User: The target is a bacterial glutamyl-tRNA amidotransferase: MTLQERISADMKEAMKARDKVRLAALRDIKSKIMLAMTESAGAEALDDTAVTKILSKQLKQREDTMVIYKDQGRDDLVAEEEAQAEVIRVYLPQPMTDAELSEAVTALIAEMGATSMADMGKVMGAASAKFAGRADGKAISALVRSNLG

The starting nanobody, numbered sequentially along its chain: QVQLVESGGGLVQPGGSLRLSCVASGFTSDELLTAVFGWFRQAPGKEREGLSLISSESPYRTSYSDSVKGRFTISRDNAKNTVYLQMNSLKPEDTAVYYCVALSFDAVKPTAYWGQGTQVTVSS

The predicted pose of the binder on its target:
Amino acid sequence: MTLQERISADMKEAMKARDKVRLAALRDIKSKIMLAMTESAGAEALDDTAVTKILSKQLKQREDTMVIYKDQGRDDLVAEEEAQAEVIRVYLPQPMTDAELSEAVTALIAEMGATSMADMGKVMGAASAKFAGRADGKAISALVRSNLG
Amino acid sequence: QVQLVESGGGLVQPGGSLRLSCVASGFTSDELLTAVFGWFRQAPGKEREGLSLISSESPYRTSYSDSVKGRFTISRDNAKNTVYLQMNSLKPEDTAVYYCVALSFDAVKPTAYWGQGTQVTVSS
């Protein structure tokens, strides 16, 4: 089951349960998916990588909005943003631990046969794609540099 | 039965402003309260471009394409069943037919309803 299919199924369940917070978050996500498909001529669906990028951006927006509402003293609106952020987080992969990331970066470098900083660009490209949404780009870069340098 | 009717287009000089309106009819109250609205445009010989979306529930979330961010503002007034696009600092490249869209999520597959479009021409 793709992320897009899972989101559609979960939206149907949220409608049956009359879960307003879940519906609001899922509607926003699906509207962004539909916009992206309309701009891509002939697109029938987005792959999970594209959907994950949309989800990550939507989560970031909620987190930024919570800061604004907190600064305004609007704890009621912060609570609503937090609830929607939690809905979105369900679809994103769990972050890698430092140990998991270090082990995975080391394994990737070995698999690619990369041996020096001249390979940095290739390794960063592969690592960014493989660990998208699960690891901070600064952490990946530091580990790659440590392994190559 | 569901209809979206755009108005407010026309001829304007570069740097000018226009406000587009989109009146929605034929929606049930539940459909209107749950609909996401947006604006698209299509210039001659170009692909349709998504410009802005506005969420179904207050406080409304808005989003904008990079080409219009900071110049265009979407808003909605559910009491009047109307969605607006305030367009400021208009440029010749903004010349296009502008379409209102409503995204309904009452079914498993979202349904998109489109207006007939309104022409905006930015010319000296």

Structures and binding changes alike are a model's predictions for each variant, not measurements.

I'm tempted to drop the trial of T34S with S55R. Would that mean missing a better binder?

Expert: No, drop it; predicted binding declines. The binder's T34, in CDR1, rests against target R27 and makes a backbone hydrogen bond to it, while S55, in CDR2, only grazes target D28. The variant cannot be placed reliably, so neither the lost methyl group nor the bulky arginine can be singled out. The start remains the working design.

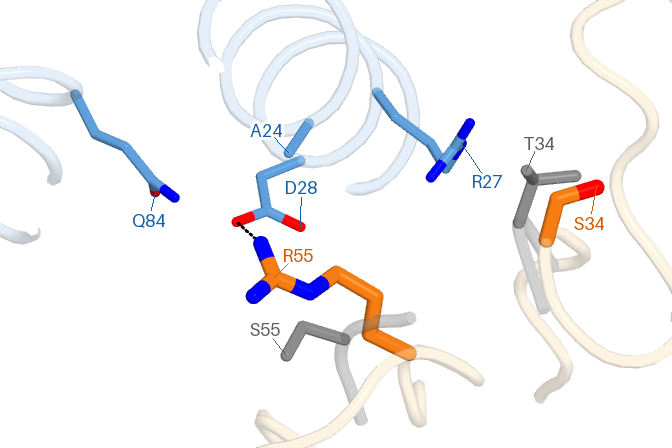
S55R and T34S, with old side chains gray, new ones orange, and target A24, R27, D28 and Q84 blue. Only one of the repeated predictions is pictured each time, with dashes for its possible hydrogen bonds; the text counts only contacts that most of the models share.

User: Say whether L53H with S56Q raises binding.

Expert: It doesn't; it lowers predicted binding. In CDR2, L53 lies against target S31, K32 and L35, and S56 just reaches target R27. Polar histidine may suit that partly greasy surface less well than leucine, but the new pose is uncertain and the glutamine could share the blame.

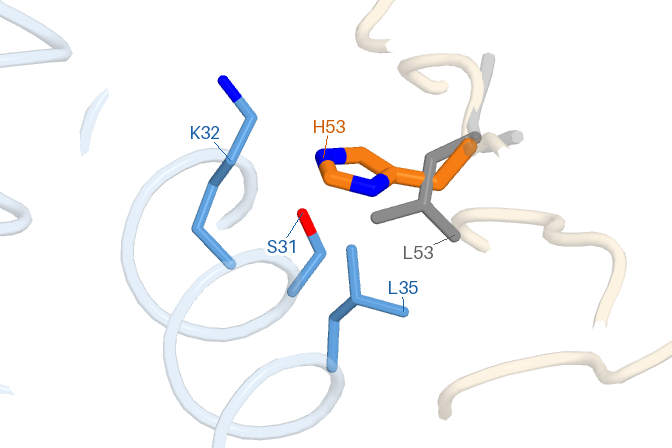
L53H beside target S31, K32 and L35.

User: Does A107V leave binding unchanged?

Expert: Yes, it is predicted to be about the same. In CDR3, A107 brushes target M15, and the larger valine settles against it. That hydrophobic contact apparently adds little, so the working design keeps alanine.

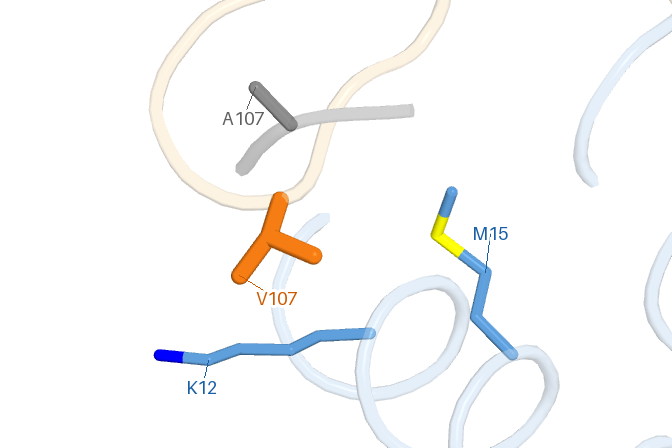
A107V near target K12 and M15.

User: Would T34E with L53Q tighten or loosen the grip on the target?

Expert: Loosen it, the model predicts. Glutamate might seem a natural partner for target R27, which the binder's T34 contacts, but glutamine puts a polar amide where leucine meets target L35. Poorer hydrophobic packing is a plausible cost, though no dependable pose confirms it.

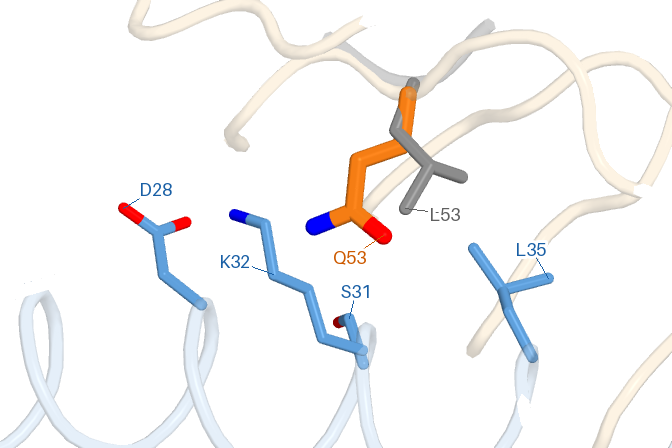
L53Q with target D28, S31, K32 and L35.

User: Does L53F with F105Y reduce how well the binder holds onto the target?

Expert: Yes, the predicted hold is reduced. F105, in CDR3, nestles among target M11, R27, K30 and S31, and the binder's L53 also touches S31. An added hydroxyl at 105 or a rigid ring at 53 may fit poorly, but the variant's contacts are unresolved.

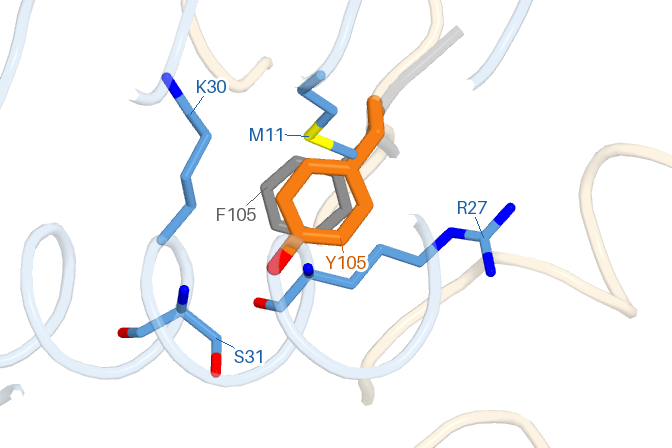
F105Y laid onto the earlier design's pose, among target M11, R27, K30 and S31.

User: Would I miss a better binder by leaving out S55K with D106Y?

Expert: No, computed binding falls. The binder's S55 only skims target D28, as D106 in CDR3 does target M15. Lysine could in principle pair with the aspartate, and tyrosine cover the methionine, yet no convincing pose emerges. The faint original contacts don't explain the loss.

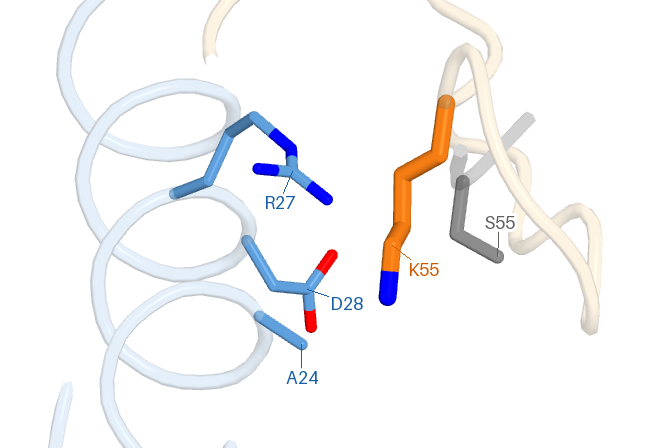
S55K near target A24, R27 and D28.

User: Say whether S56P raises binding.

Expert: It does, in the prediction. Serine hardly reaches target R27, whereas proline packs against it, although the binder's T34 gives up its own packing there. The ring offers a nonpolar face to the arginine's long side chain and may also stiffen CDR2. S56P joins the working design.

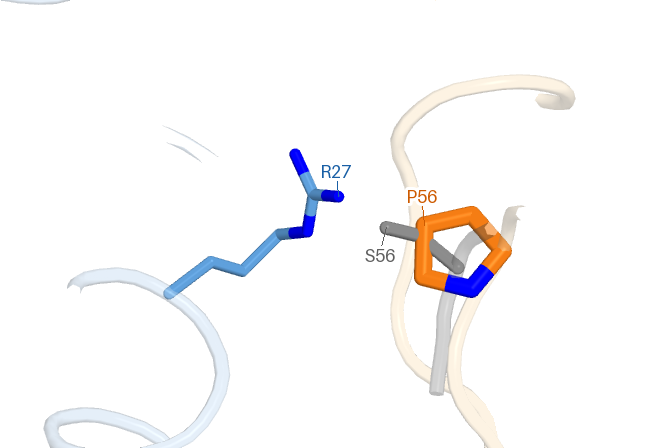
S56P beside target R27.

User: Does S55T with R61K leave binding unchanged?

Expert: No, predicted binding drops sharply. R61, in CDR2, forms salt bridges with target D28 and E81 and leans on target Q61 and R62, despite the latter's like charge. Lysine keeps the charge but lacks the broad guanidinium group that may be needed to span both acids. The variant has no reliable pose, and the branched threonine near target D28 may contribute too.

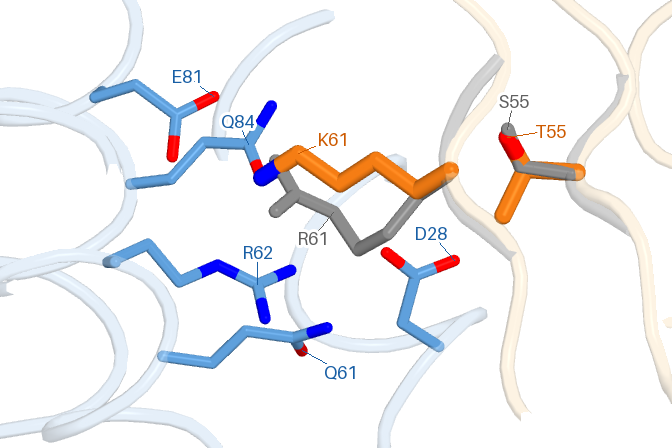
R61K and S55T laid onto the earlier design's pose, with target D28, Q61, R62, E81 and Q84.

User: Would S55K with R61D tighten or loosen the grip?

Expert: Loosen it greatly, by the model's account. Aspartate puts a negative charge where the binder's arginine bridges target D28 and E81, probably turning attraction into repulsion. The lysine at binder position 55 does not rescue the pair, and where the new side chains lie is uncertain.

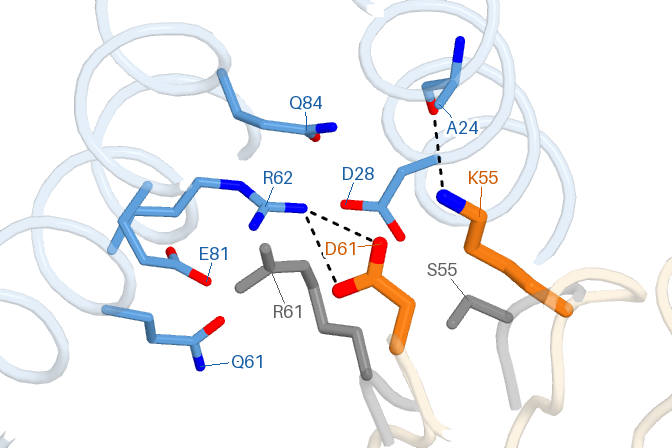
R61D and S55K near target D28, R62 and E81.

User: Does S55N with A107D weaken the binder's hold?

Expert: No, the predicted hold becomes firmer. Both old residues make only glancing contact. Now N55 hydrogen-bonds to target D28 and S31, while D107 forms a salt bridge with target K12 and a backbone hydrogen bond to target K30. These polar pairings seem to outweigh losses elsewhere, including the salt bridge from binder R61 to target D28. Both mutations enter the working design, and this trial cannot divide the credit.

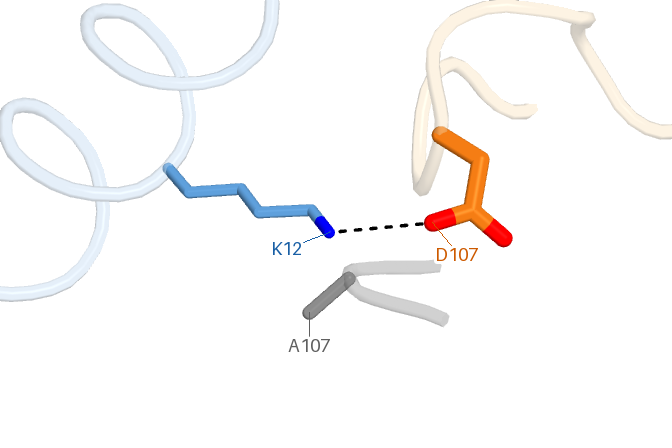
A107D and target K12, with the old binder laid onto the new pose.

User: I'm tempted to drop F105W from the panel. Would I be passing over a better binder?

Expert: No, drop it; modelled binding declines. Tryptophan keeps phenylalanine's contacts with target M11, R27, K30 and S31, reaches target M34 and adds a hydrogen bond to S31. However, the binder's L53 loses target M34, P56 loses target R27, and R61 loses a hydrogen bond to target Q84. The larger ring appears to fit at the expense of other contacts.

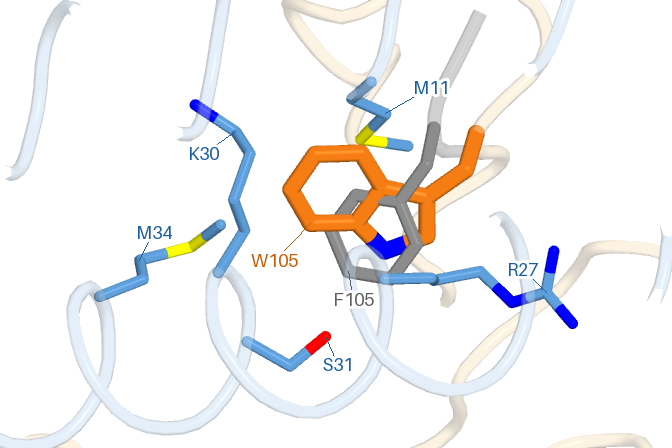
F105W among target M11, R27, K30, S31 and M34, with the old binder laid onto the new pose.

User: Say whether N55S with F105V raises binding.

Expert: It doesn't; predicted binding is flat. Serine gives up asparagine's hydrogen bonds. Valine loses target M11 and S31 but still touches target R27 and K30, adding a backbone hydrogen bond to the latter. The binder shifts, bringing framework F40 onto target L35 and G50 into a backbone hydrogen bond with target E39, which may compensate. The working design keeps N55 and F105.

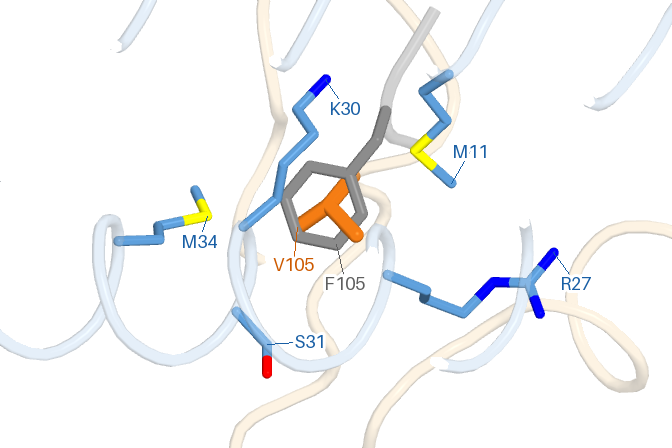
F105V with target M11, R27, K30, S31 and M34.

User: Does E57M with R61W leave binding unchanged?

Expert: No, computed binding goes far down. In CDR2, E57 forms a salt bridge with target R27, while R61 pairs with target E81 and hydrogen-bonds to target Q84. Methionine and tryptophan cannot make salt bridges, a likely reason for the loss, though the variant gives no trustworthy pose.

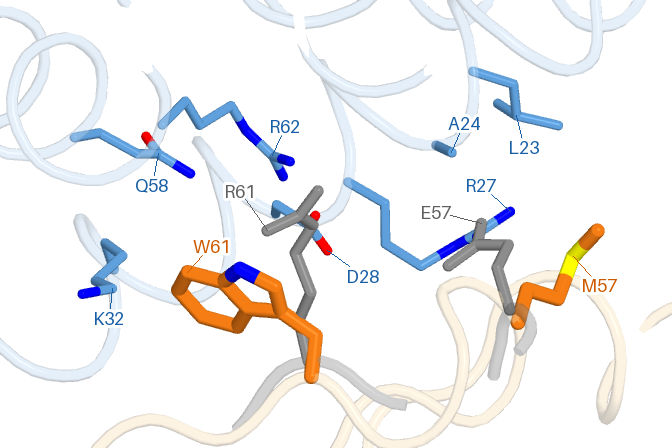
R61W and E57M near target A24, R27, D28 and R62.

User: Would E57L with F105E tighten or loosen the grip?

Expert: It is expected to loosen it severely. Leucine removes the charge that pairs with target R27, and glutamate places a charge where phenylalanine covers target M11 and its neighbours. Burying a carboxylate may be costly even with target R27 and K30 nearby. With the pose unresolved, either mutation could dominate.

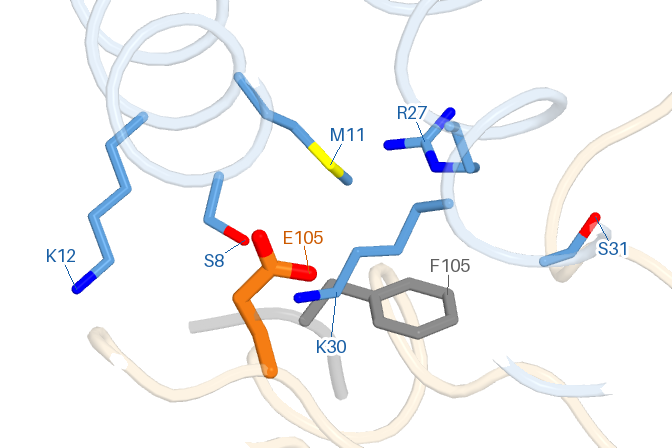
F105E among target M11, K12, R27, K30 and S31.

User: Does N55F reduce how well the binder holds on?

Expert: Yes, the predicted hold is much reduced. Phenylalanine lies against target D28 and S31 but cannot hydrogen-bond to them as asparagine does. Since serine is tolerated here alongside F105V, lost hydrogen bonds are probably only part of the cause. Pressing a large nonpolar ring against a charged group may matter more.

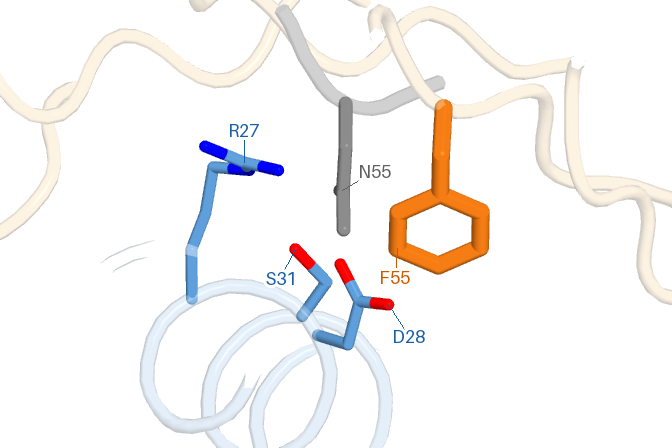
N55F beside target R27, D28 and S31.

User: If I skip L53I, do I miss a better binder?

Expert: No, predicted binding declines. In the working design, leucine spans target S31, M34 and L35, whereas isoleucine meets only target K32. The two are equal in size and similarly hydrophobic, so shape is the likely cause: isoleucine branches nearer the backbone and seems to fit this helix less well.

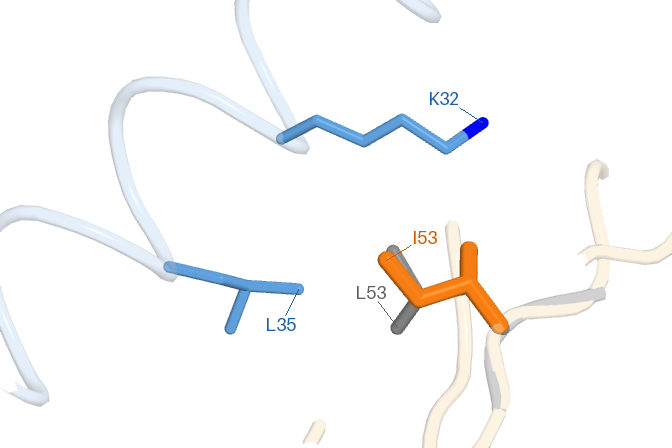
L53I with target K32 and L35, the old binder laid onto the new pose.

User: Say whether E57A with P110D raises binding.

Expert: It doesn't; it lowers computed binding. In CDR3, P110 only brushes target M34, while aspartate packs there and forms a salt bridge with target K30. Alanine, however, loses E57's contact with target A24 and its salt bridge to target R27, and the binder shifts. The new charge pair apparently fails to offset the other changes.

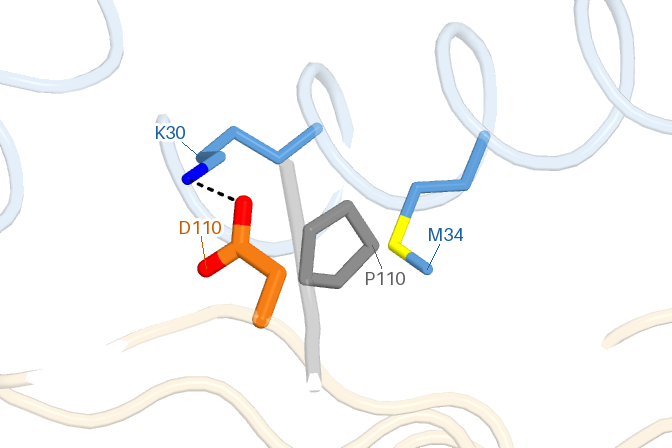
P110D near target K30 and M34.

User: Does V36A with D106E leave binding unchanged?

Expert: No, predicted binding goes up. In CDR1, V36 packs against target R27, while alanine only skims it and target S31. The acid at binder position 106 stays at the fringe, near target K12. These direct contacts don't explain the gain, but elsewhere in CDR1, D30 gains a salt bridge with target R18, L33 packs on that arginine, and L32 makes a backbone hydrogen bond to target R27.

Meanwhile, the binder's N55 loses its hydrogen bond to target D28, and E57 its salt bridge to target R27. The smaller alanine may let CDR1 settle closer, although neither mutation is tested alone. Both join the working design.

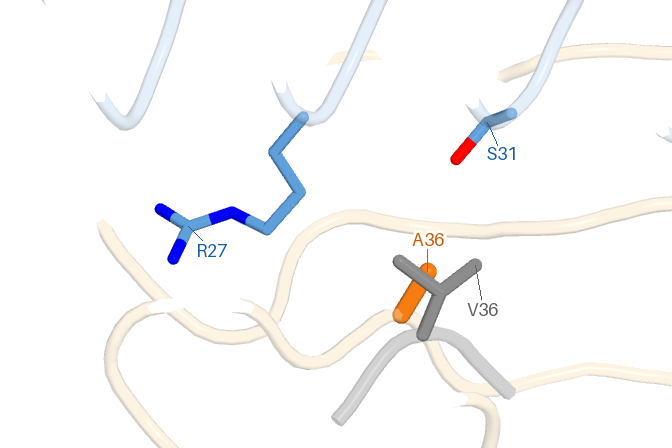
V36A beside target R27 and S31.

User: Which design comes out best overall?

Expert: The one carrying V36A, S55N, S56P, D106E and A107D, which has a confidently modelled interface and is predicted to bind far better than the start: QVQLVESGGGLVQPGGSLRLSCVASGFTSDELLTAAFGWFRQAPGKEREGLSLINPESPYRTSYSDSVKGRFTISRDNAKNTVYLQMNSLKPEDTAVYYCVALSFEDVKPTAYWGQGTQVTVSS

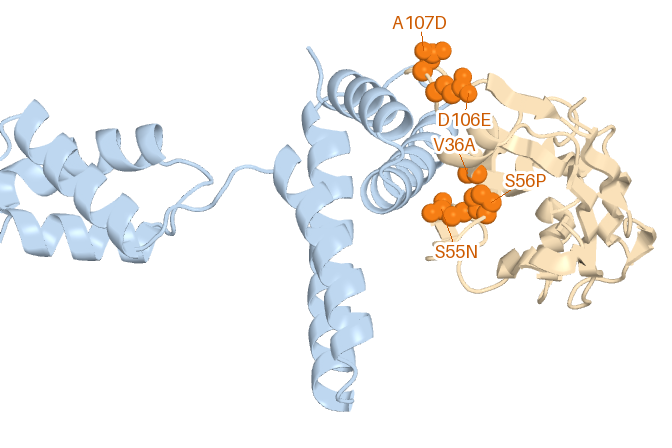
The final complex, with the target pale blue, the binder pale orange and side chains that differ from the start as orange spheres.

User: What does this target want from a binder?

Expert: The predictions favor well-fitted nonpolar side chains along the target's helical stretch from R27 to L35. Leucine at binder position 53 covers target S31, M34 and L35, and proline at 56 rests on target R27, which also takes backbone hydrogen bonds from CDR1. Phenylalanine at binder position 105 reaches target M11, though valine is tolerated together with N55S.

Around that core they favor complementary charges: binder R61 with target E81, binder D107 with target K12, and binder D30 with target R18. A modest polar residue suits binder position 55, and alanine at 36 with glutamate at 106 is favored as a pair.

They disfavor phenylalanine at binder position 55, tryptophan at 105 and even isoleucine at 53. Variants that put a long basic residue at 55 or replace the binder's R61 or E57 also fare worse, always with a second mutation. Of those two residues, the case for keeping R61 is stronger: every variant replacing it shows a large predicted loss, and unlike E57 it retains a salt bridge in the best design.